Substitutions in a minibinder against guanylate kinase

The target was guanylate kinase from Bacillota.

Target sequence: MRGKLIVISGPSGVGKSTVVKEVMAQCETLQFSVSATTRPMRPGEVDGKNYYFVSRDTFQRLIDEDQLLEYAEYVGNYYGTPVGPLDEALAAGRDVLLDIEVQGALRVKSRRPDAILIFMLAPSFQDIEARLYGRGDTAPELILGRLERARWEYTQAVNYDYLVVNDNVDKAVSEILAILKAEKCKAPERLHLLKEDN

Starting binder sequence: MKMKIIQKKGERYSVALYDEEHGVQYMVVAVVKDGEVEVLAAQMQFYTLSEVIDLDDEEKEHVRKLFIEQYKKQVLQ

Predicted complex (target, then binder):
Amino acid sequence: MRGKLIVISGPSGVGKSTVVKEVMAQCETLQFSVSATTRPMRPGEVDGKNYYFVSRDTFQRLIDEDQLLEYAEYVGNYYGTPVGPLDEALAAGRDVLLDIEVQGALRVKSRRPDAILIFMLAPSFQDIEARLYGRGDTAPELILGRLERARWEYTQAVNYDYLVVNDNVDKAVSEILAILKAEKCKAPERLHLLKEDN
Amino acid sequence: MKMKIIQKKGERYSVALYDEEHGVQYMVVAVVKDGEVEVLAAQMQFYTLSEVIDLDDEEKEHVRKLFIEQYKKQVLQ
Repeated sequence: MRGKLIVISGPSGVGKSTVVKEVMAQCETLQFSVSATTRPMRPGEVDGKNYYFVSRDTFQRLIDEDQLLEYAEYVGNYYGTPVGPLDEALAAGRDVLLDIEVQGALRVKSRRPDAILIFMLAPSFQDIEARLYGRGDTAPELILGRLERARWEYTQAVNYDYLVVNDNVDKAVSEILAILKAEKCKAPERLHLLKEDN
Repeated sequence: MKMKIIQKKGERYSVALYDEEHGVQYMVVAVVKDGEVEVLAAQMQFYTLSEVIDLDDEEKEHVRKLFIEQYKKQVLQ
């Protein structure tokens, strides 16, 4: 049976990375999608883990052959989701997780209508604010922009298939795992079991 | 490219720049004084990635030029 494409989004500050890490640890059949980039590998990065580090010629061929689910460009470097590894994993029956920004997620949904979109919420907007200030890794002036962005992202949550509240990491993880199981039990996925000649 | 002014406090601007064509957005803090623009801090996020990236000095210079272009269109007109 073909695996499912799972897209998760949510504002910085909802605790998404912690929840995703734990979901990945508990679900061996779920594969994380690795992006491709043309930028040079930095110290501490590993090809095939942080990114697929490819040449500009290789990335251009992926563009020309429509082999990117989506991509972005910044100052002559490209970033994108290669279709090949993603479709290979899905064909092998593995689910694939994309952890990407809201506008990227909506672009993926337009190209892959069967993608399952999960939006992660904090219990309140003030929790996002408290977590951003409490992390201490962002200049206070930039946090205003991050909060404005988070407010906009919340307006886009109506376009998602599921909303998961991260009040408690274990509970949020349990809800995501339940979504993954439920999607495999949908009637279209199991109609073949009704055949008498199996 | 679109610019949204999030806050203006004296000569200091907190803005968002949206480059839909290239799939990237920027959060920028800039000072505009005596016709000069200085970018104090900036971050970017690609639509294809969850990571928010702090800009170095060379990348800030790129964003400074983008800010000036949008500032001329939206504030000085």

Every structure and binding outcome here came from prediction, not measurement.

The first candidate changed binder alanine 42 to leucine and valine 52 to leucine, and was predicted to bind more loosely than the incumbent, the starting design. Position 42, on strand 4, only grazed target Leu142 with either side chain, and loop position 52 still rested on target Arg146. The extra bulk found no new partners, and contacts gained elsewhere left the decline unexplained.

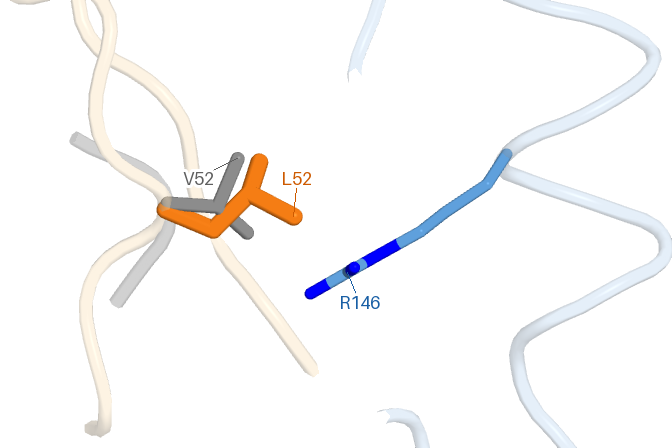
Binder valine 52 to leucine beside target Arg146, with the old side chain gray, the new one orange and the target blue. Dashes in these pictures mark polar contacts in a single prediction; the text goes by what most predictions agree on, which may be fewer bonds.

Changing glutamine 7 to lysine had no expected effect on affinity. On strand 1, the lysine settled against target Leu144, which the glutamine had only brushed, but this apparently added little, and it was not kept.

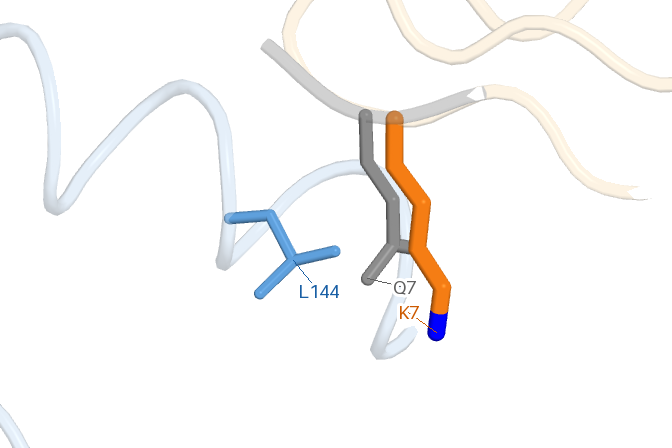
Glutamine 7 to lysine beside target Leu144.

In terms of predicted binding, alanine 42 to serine was a step backward. Contact with target Leu142 remained marginal, while binder His22 lost its hold on target Glu73 and binder Met27 left target Arg149. Both replacements of this alanine had accompanied declines, suggesting that a small nonpolar residue suited the strand.

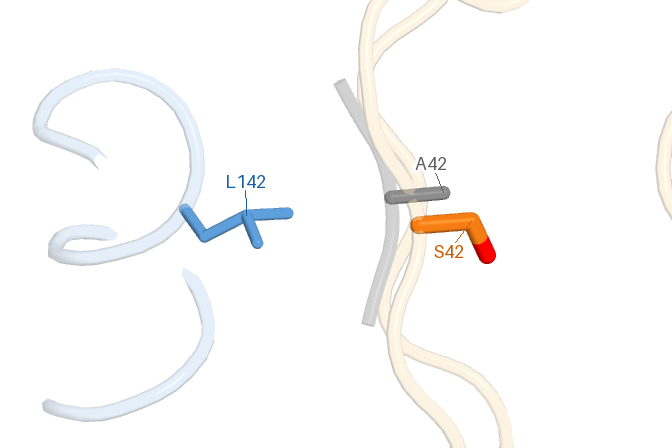
Alanine 42 to serine beside target Leu142.

In this binder, phenylalanine 46 to valine did not appreciably alter computed binding. The ring on strand 4 had covered target Ala72, Tyr74 and Tyr79, whereas valine reached only Tyr79. An aromatic residue therefore seemed dispensable here, although the incumbent stayed.

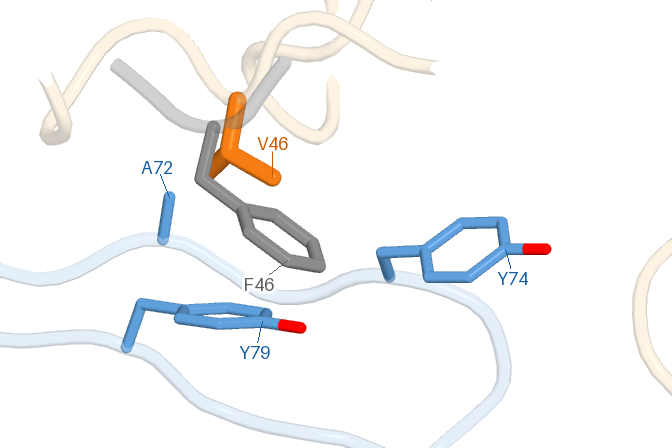
Phenylalanine 46 to valine with target Ala72, Tyr74 and Tyr79.

The candidate combining lysine 4 to arginine, isoleucine 6 to tryptophan and glutamine 43 to tyrosine was expected to bind far less avidly than the incumbent. Originally, the lysine formed a salt bridge with target Glu148, the isoleucine lay against target Leu144 and Glu148, and the glutamine met target Leu142. Larger side chains may have crowded this target helix, but the binder could not be placed reliably, so the cause remained uncertain.

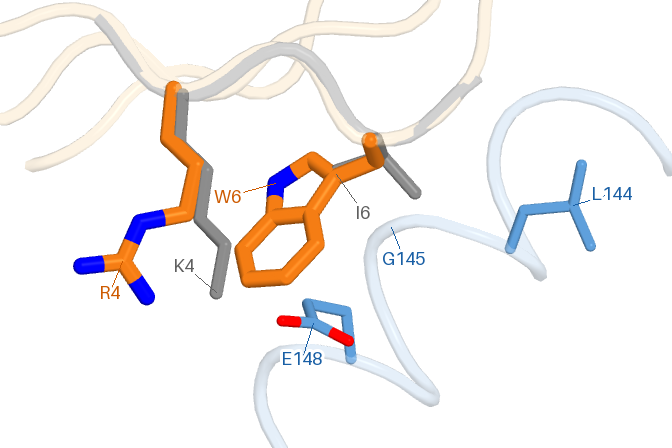
Isoleucine 6 to tryptophan and lysine 4 to arginine, laid onto the earlier pose beside target Leu144, Gly145 and Glu148.

With isoleucine 6 to arginine and glutamine 45 to arginine, modelled binding was far looser. The isoleucine had offered a nonpolar surface to target Leu144, and the glutamine on strand 4 had leaned on target Glu101. Despite the target glutamates near both positions, the arginines yielded no trustworthy arrangement of the complex, and neither could be blamed individually.

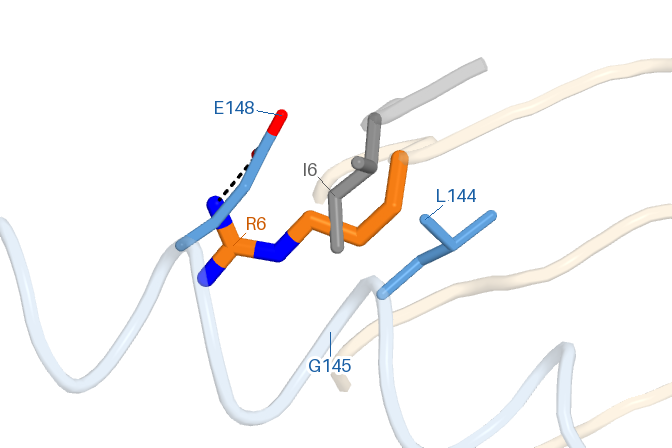
Isoleucine 6 to arginine with target Leu144, Gly145 and Glu148.

The predicted effect of glutamine 25 to phenylalanine on affinity was strongly beneficial. On strand 3, the glutamine had touched and hydrogen-bonded to target Arg149. Phenylalanine gave up that bond but lay against both Arg149 and Glu101 of the target. Charged side chains also offer surfaces for packing, and a broad, rigid ring probably used them better than a flexible amide. This candidate became the incumbent.

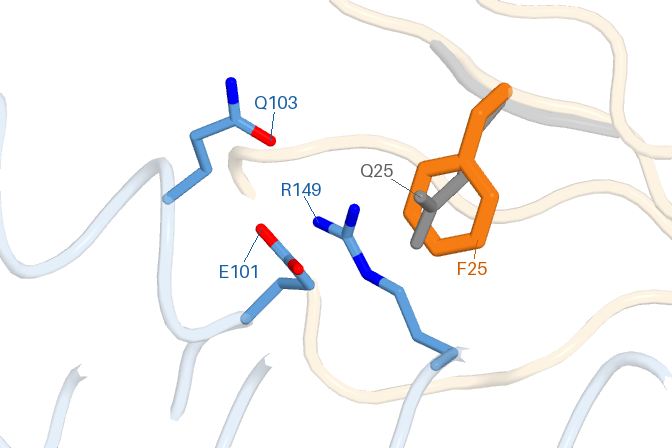
Glutamine 25 to phenylalanine with target Glu101, Gln103 and Arg149.

Together, tyrosine 47 to glutamine, leucine 49 to histidine and glutamate 59 to tyrosine were a large step backward in predicted binding. In the binder loop, Tyr47 had hydrogen-bonded to target Gln103 and packed against it and target Arg107; glutamine met only target Glu101. Histidine 49 kept the leucine's contact with target Tyr79 but lost target Tyr51 and the incumbent's backbone hydrogen bond to target Glu101. These losses plausibly outweighed the helical tyrosine 59 reaching target Val75 as well as Tyr74.

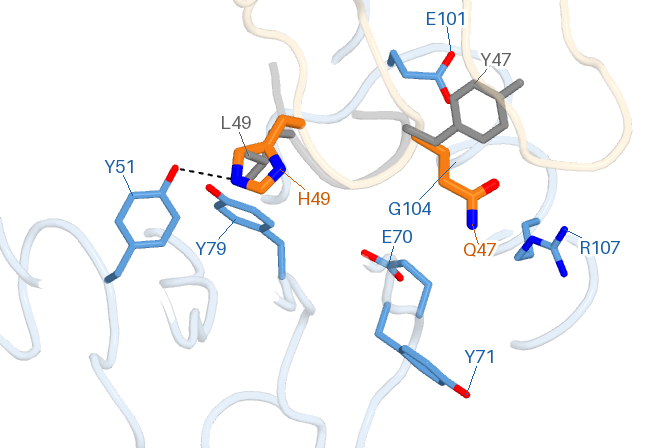
Tyrosine 47 to glutamine and leucine 49 to histidine, with target residues including Tyr51, Tyr79, Glu101 and Arg107.

Histidine 22 to aspartate with leucine 49 to aspartate sharply reduced computed binding. The loop histidine had packed against target Glu73 and shared a backbone hydrogen bond with it, whereas aspartate merely skimmed target Ala72. Aspartate 49 lost target Tyr51 and Tyr79 and the backbone bond, ending up near target Asp99 and Glu101. Both substitutions brought negative charge toward acidic surfaces, so repulsion was a reasonable suspect.

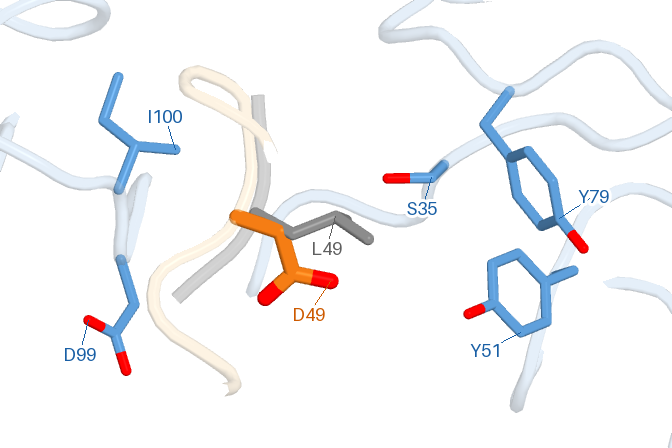
Leucine 49 to aspartate, with target residues including Tyr51, Tyr79 and Asp99.

The histidine 62 to asparagine candidate was expected to bind much as the incumbent did, and was not retained. From the binder helix, histidine had rested on target Tyr74 and Val75, which the smaller asparagine scarcely reached. That packing appeared to contribute little.

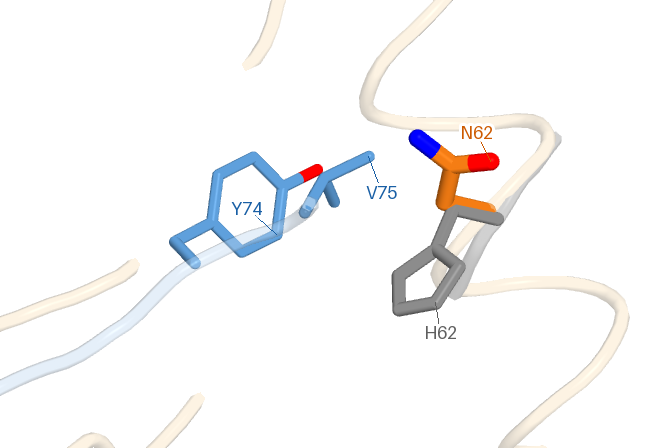
Histidine 62 to asparagine beside target Tyr74 and Val75.

Histidine 22 to glutamate gave a binder predicted to be far looser than the incumbent. Packing and backbone hydrogen bonding with target Glu73 gave way to two negative charges close together, and binder Leu49 lost its backbone bond to target Glu101. As a lone substitution, this strengthened the case for repulsion at position 22.

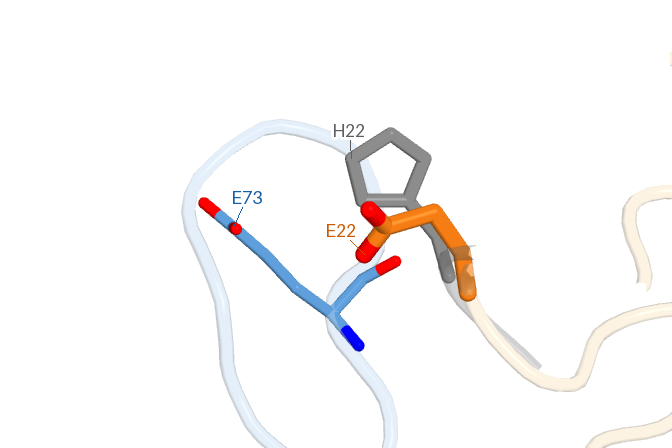
Histidine 22 to glutamate beside target Glu73.

The expected effect of glutamine 45 to tyrosine with tyrosine 47 to arginine was detrimental to affinity. Position 45 traded target Glu101 for Ser12 and Arg149. The arginine left target Gln103 and Arg107 for a salt bridge with target Glu70 and hydrogen bonds to target residues including Ser35 and Thr81. However, the whole binder shifted, separating its His22 from target Glu73 and its Phe25 from target Glu101. The new polar network apparently did not repay the rearrangement.

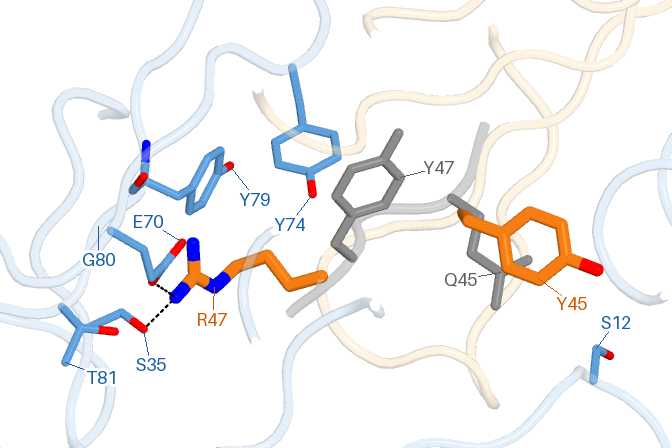
Tyrosine 47 to arginine and glutamine 45 to tyrosine, with the old binder laid onto the new pose near target Ser12, Ser35, Glu70 and Thr81.

Methionine 27 to leucine, phenylalanine 46 to methionine and leucine 49 to serine together were an improvement in predicted binding. On strand 3, position 27 stayed against target Gly145 and exchanged target Arg149 for Arg146. The flexible methionine 46 preserved the ring's contacts with target Ala72, Tyr74 and Tyr79. Serine 49 gave up the leucine's packing but, unlike histidine or aspartate earlier, kept the backbone bond to target Glu101, which may have mattered more. Binder Glu59 also gained a hydrogen bond to target Tyr74. No substitution could be credited alone, and all three were carried forward.

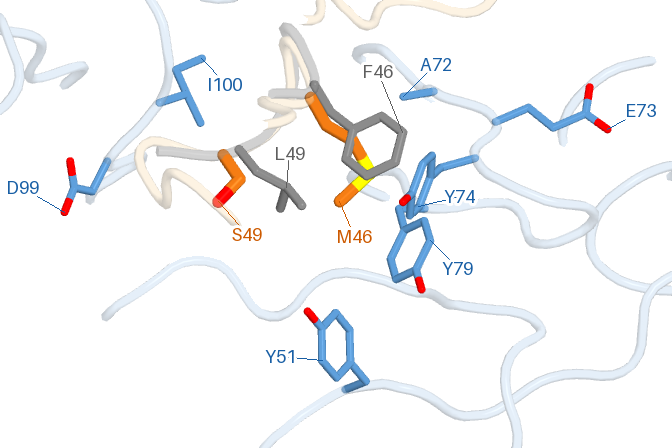
Phenylalanine 46 to methionine and leucine 49 to serine, with target residues including Tyr51, Ala72, Tyr74 and Tyr79.

In this new incumbent, isoleucine 6 to leucine, methionine 46 to alanine and glutamate 59 to lysine reduced modelled binding. The leucine picked up target Glu148, but alanine reached only Tyr74 of the target patch that methionine had covered. The lysine lay against target Val75, losing the glutamate's hydrogen bond and packing with target Tyr74, and binder Tyr26 also left that ring. A thinner grip around this tyrosine was a plausible cause.

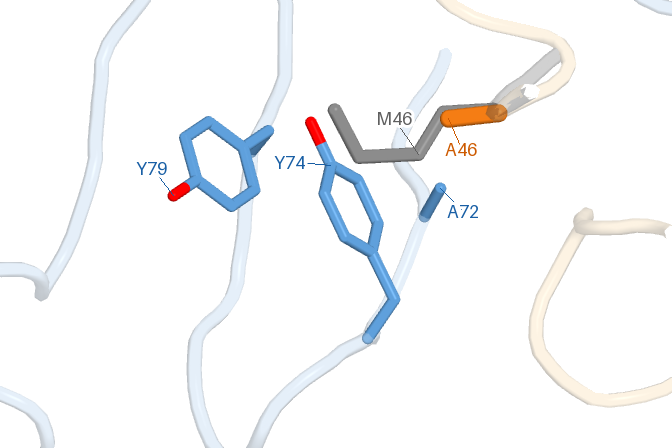
Methionine 46 to alanine with target Ala72, Tyr74 and Tyr79.

The histidine 22 to lysine candidate was predicted to bind about as avidly as the incumbent, which remained in place. Lysine preserved both the packing and the backbone hydrogen bond with target Glu73. The histidine ring thus seemed unnecessary, and a positive charge brought no evident bonus.

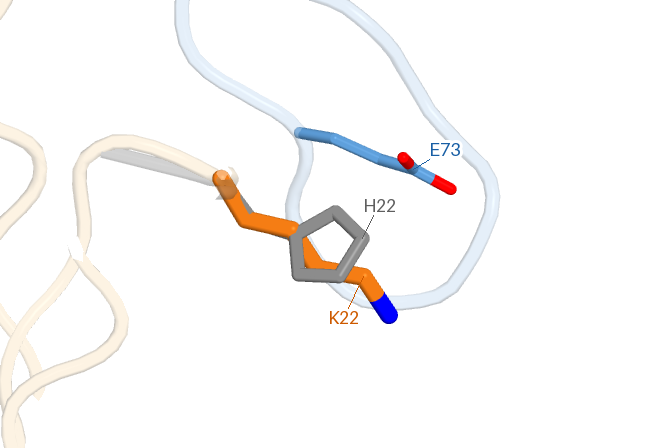
Histidine 22 to lysine beside target Glu73.

Serine 14 to asparagine left computed binding on par with the incumbent. On strand 2, serine had hardly reached target Glu141, while asparagine hydrogen-bonded to its backbone. Such a bond may simply have replaced one to water, and the substitution was not kept.

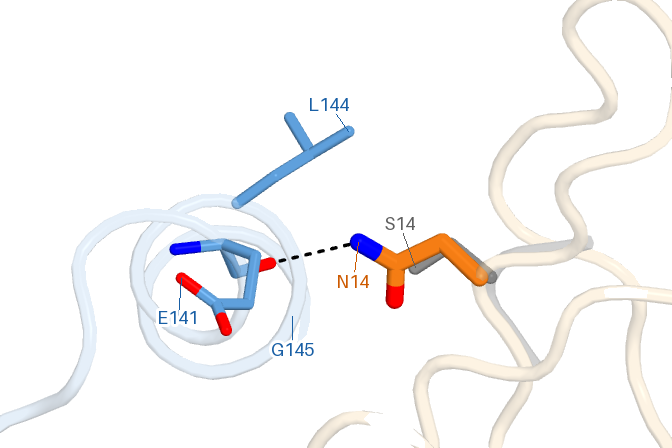
Serine 14 to asparagine with target Glu141, Leu144 and Gly145.

The predicted effect of serine 14 to leucine with tyrosine 18 to asparagine was beneficial to affinity. Leucine nestled against target Glu141 and Leu144, while position 18, on the same strand, went from grazing target Arg149 to grazing target Gln103. Binder Val24 gained contact with target Tyr74, although binder Glu20 lost its hydrogen bond to target Gln103 and salt bridge to target Arg107, and binder Phe25 left target Glu101. Nonpolar packing on the target helix may explain the gain, but neither substitution was tested alone. Both were kept.

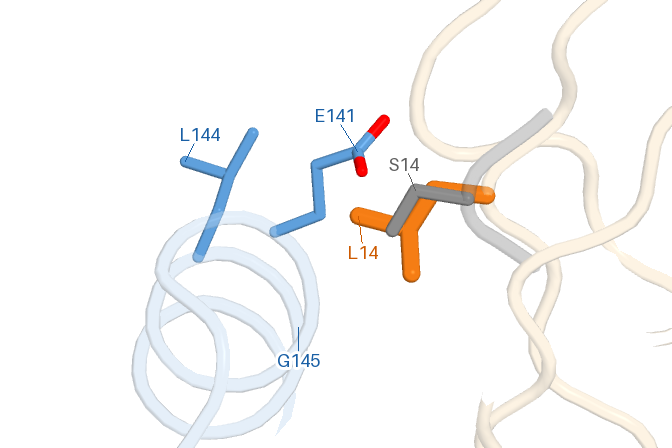
Serine 14 to leucine with target Glu141, Leu144 and Gly145.

That candidate was the best overall and was predicted to bind far better than the starting design. It carried the new binder residues Leu14, Asn18, Phe25, Leu27, Met46 and Ser49.

Final binder sequence: MKMKIIQKKGERYLVALNDEEHGVFYLVVAVVKDGEVEVLAAQMQMYTSSEVIDLDDEEKEHVRKLFIEQYKKQVLQ

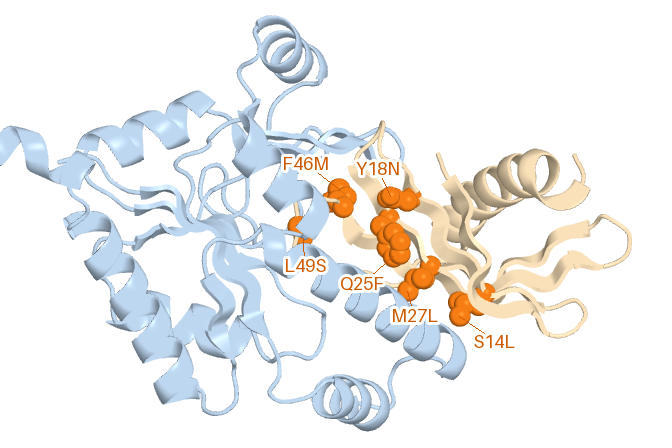
The final complex, with the target pale blue, the binder pale orange and side chains that differ from the start as orange spheres.

The predictions favored a largely nonpolar binder face against the target helix running from Glu141 to Arg149. Phenylalanine at binder position 25 had the clearest support, with leucines at 14 and 27 favored within combinations and alanine preferred at 42. At binder position 46, phenylalanine, valine and methionine all served against the target's tyrosine patch, suggesting a need for some hydrophobic bulk. In the binder loops, the favored designs kept Tyr47 against target Gln103 and Arg107, a backbone bond from position 49 to target Glu101, for which serine sufficed, and another from position 22 to target Glu73, which histidine or lysine could supply.

The predictions most clearly disfavored an acidic residue at binder position 22. With less certainty, because the substitutions came in groups, they also argued against tryptophan or arginine at 6, large residues at 45, alanine at 46, replacing the tyrosine at 47 or the glutamate at 59, and histidine or aspartate at 49.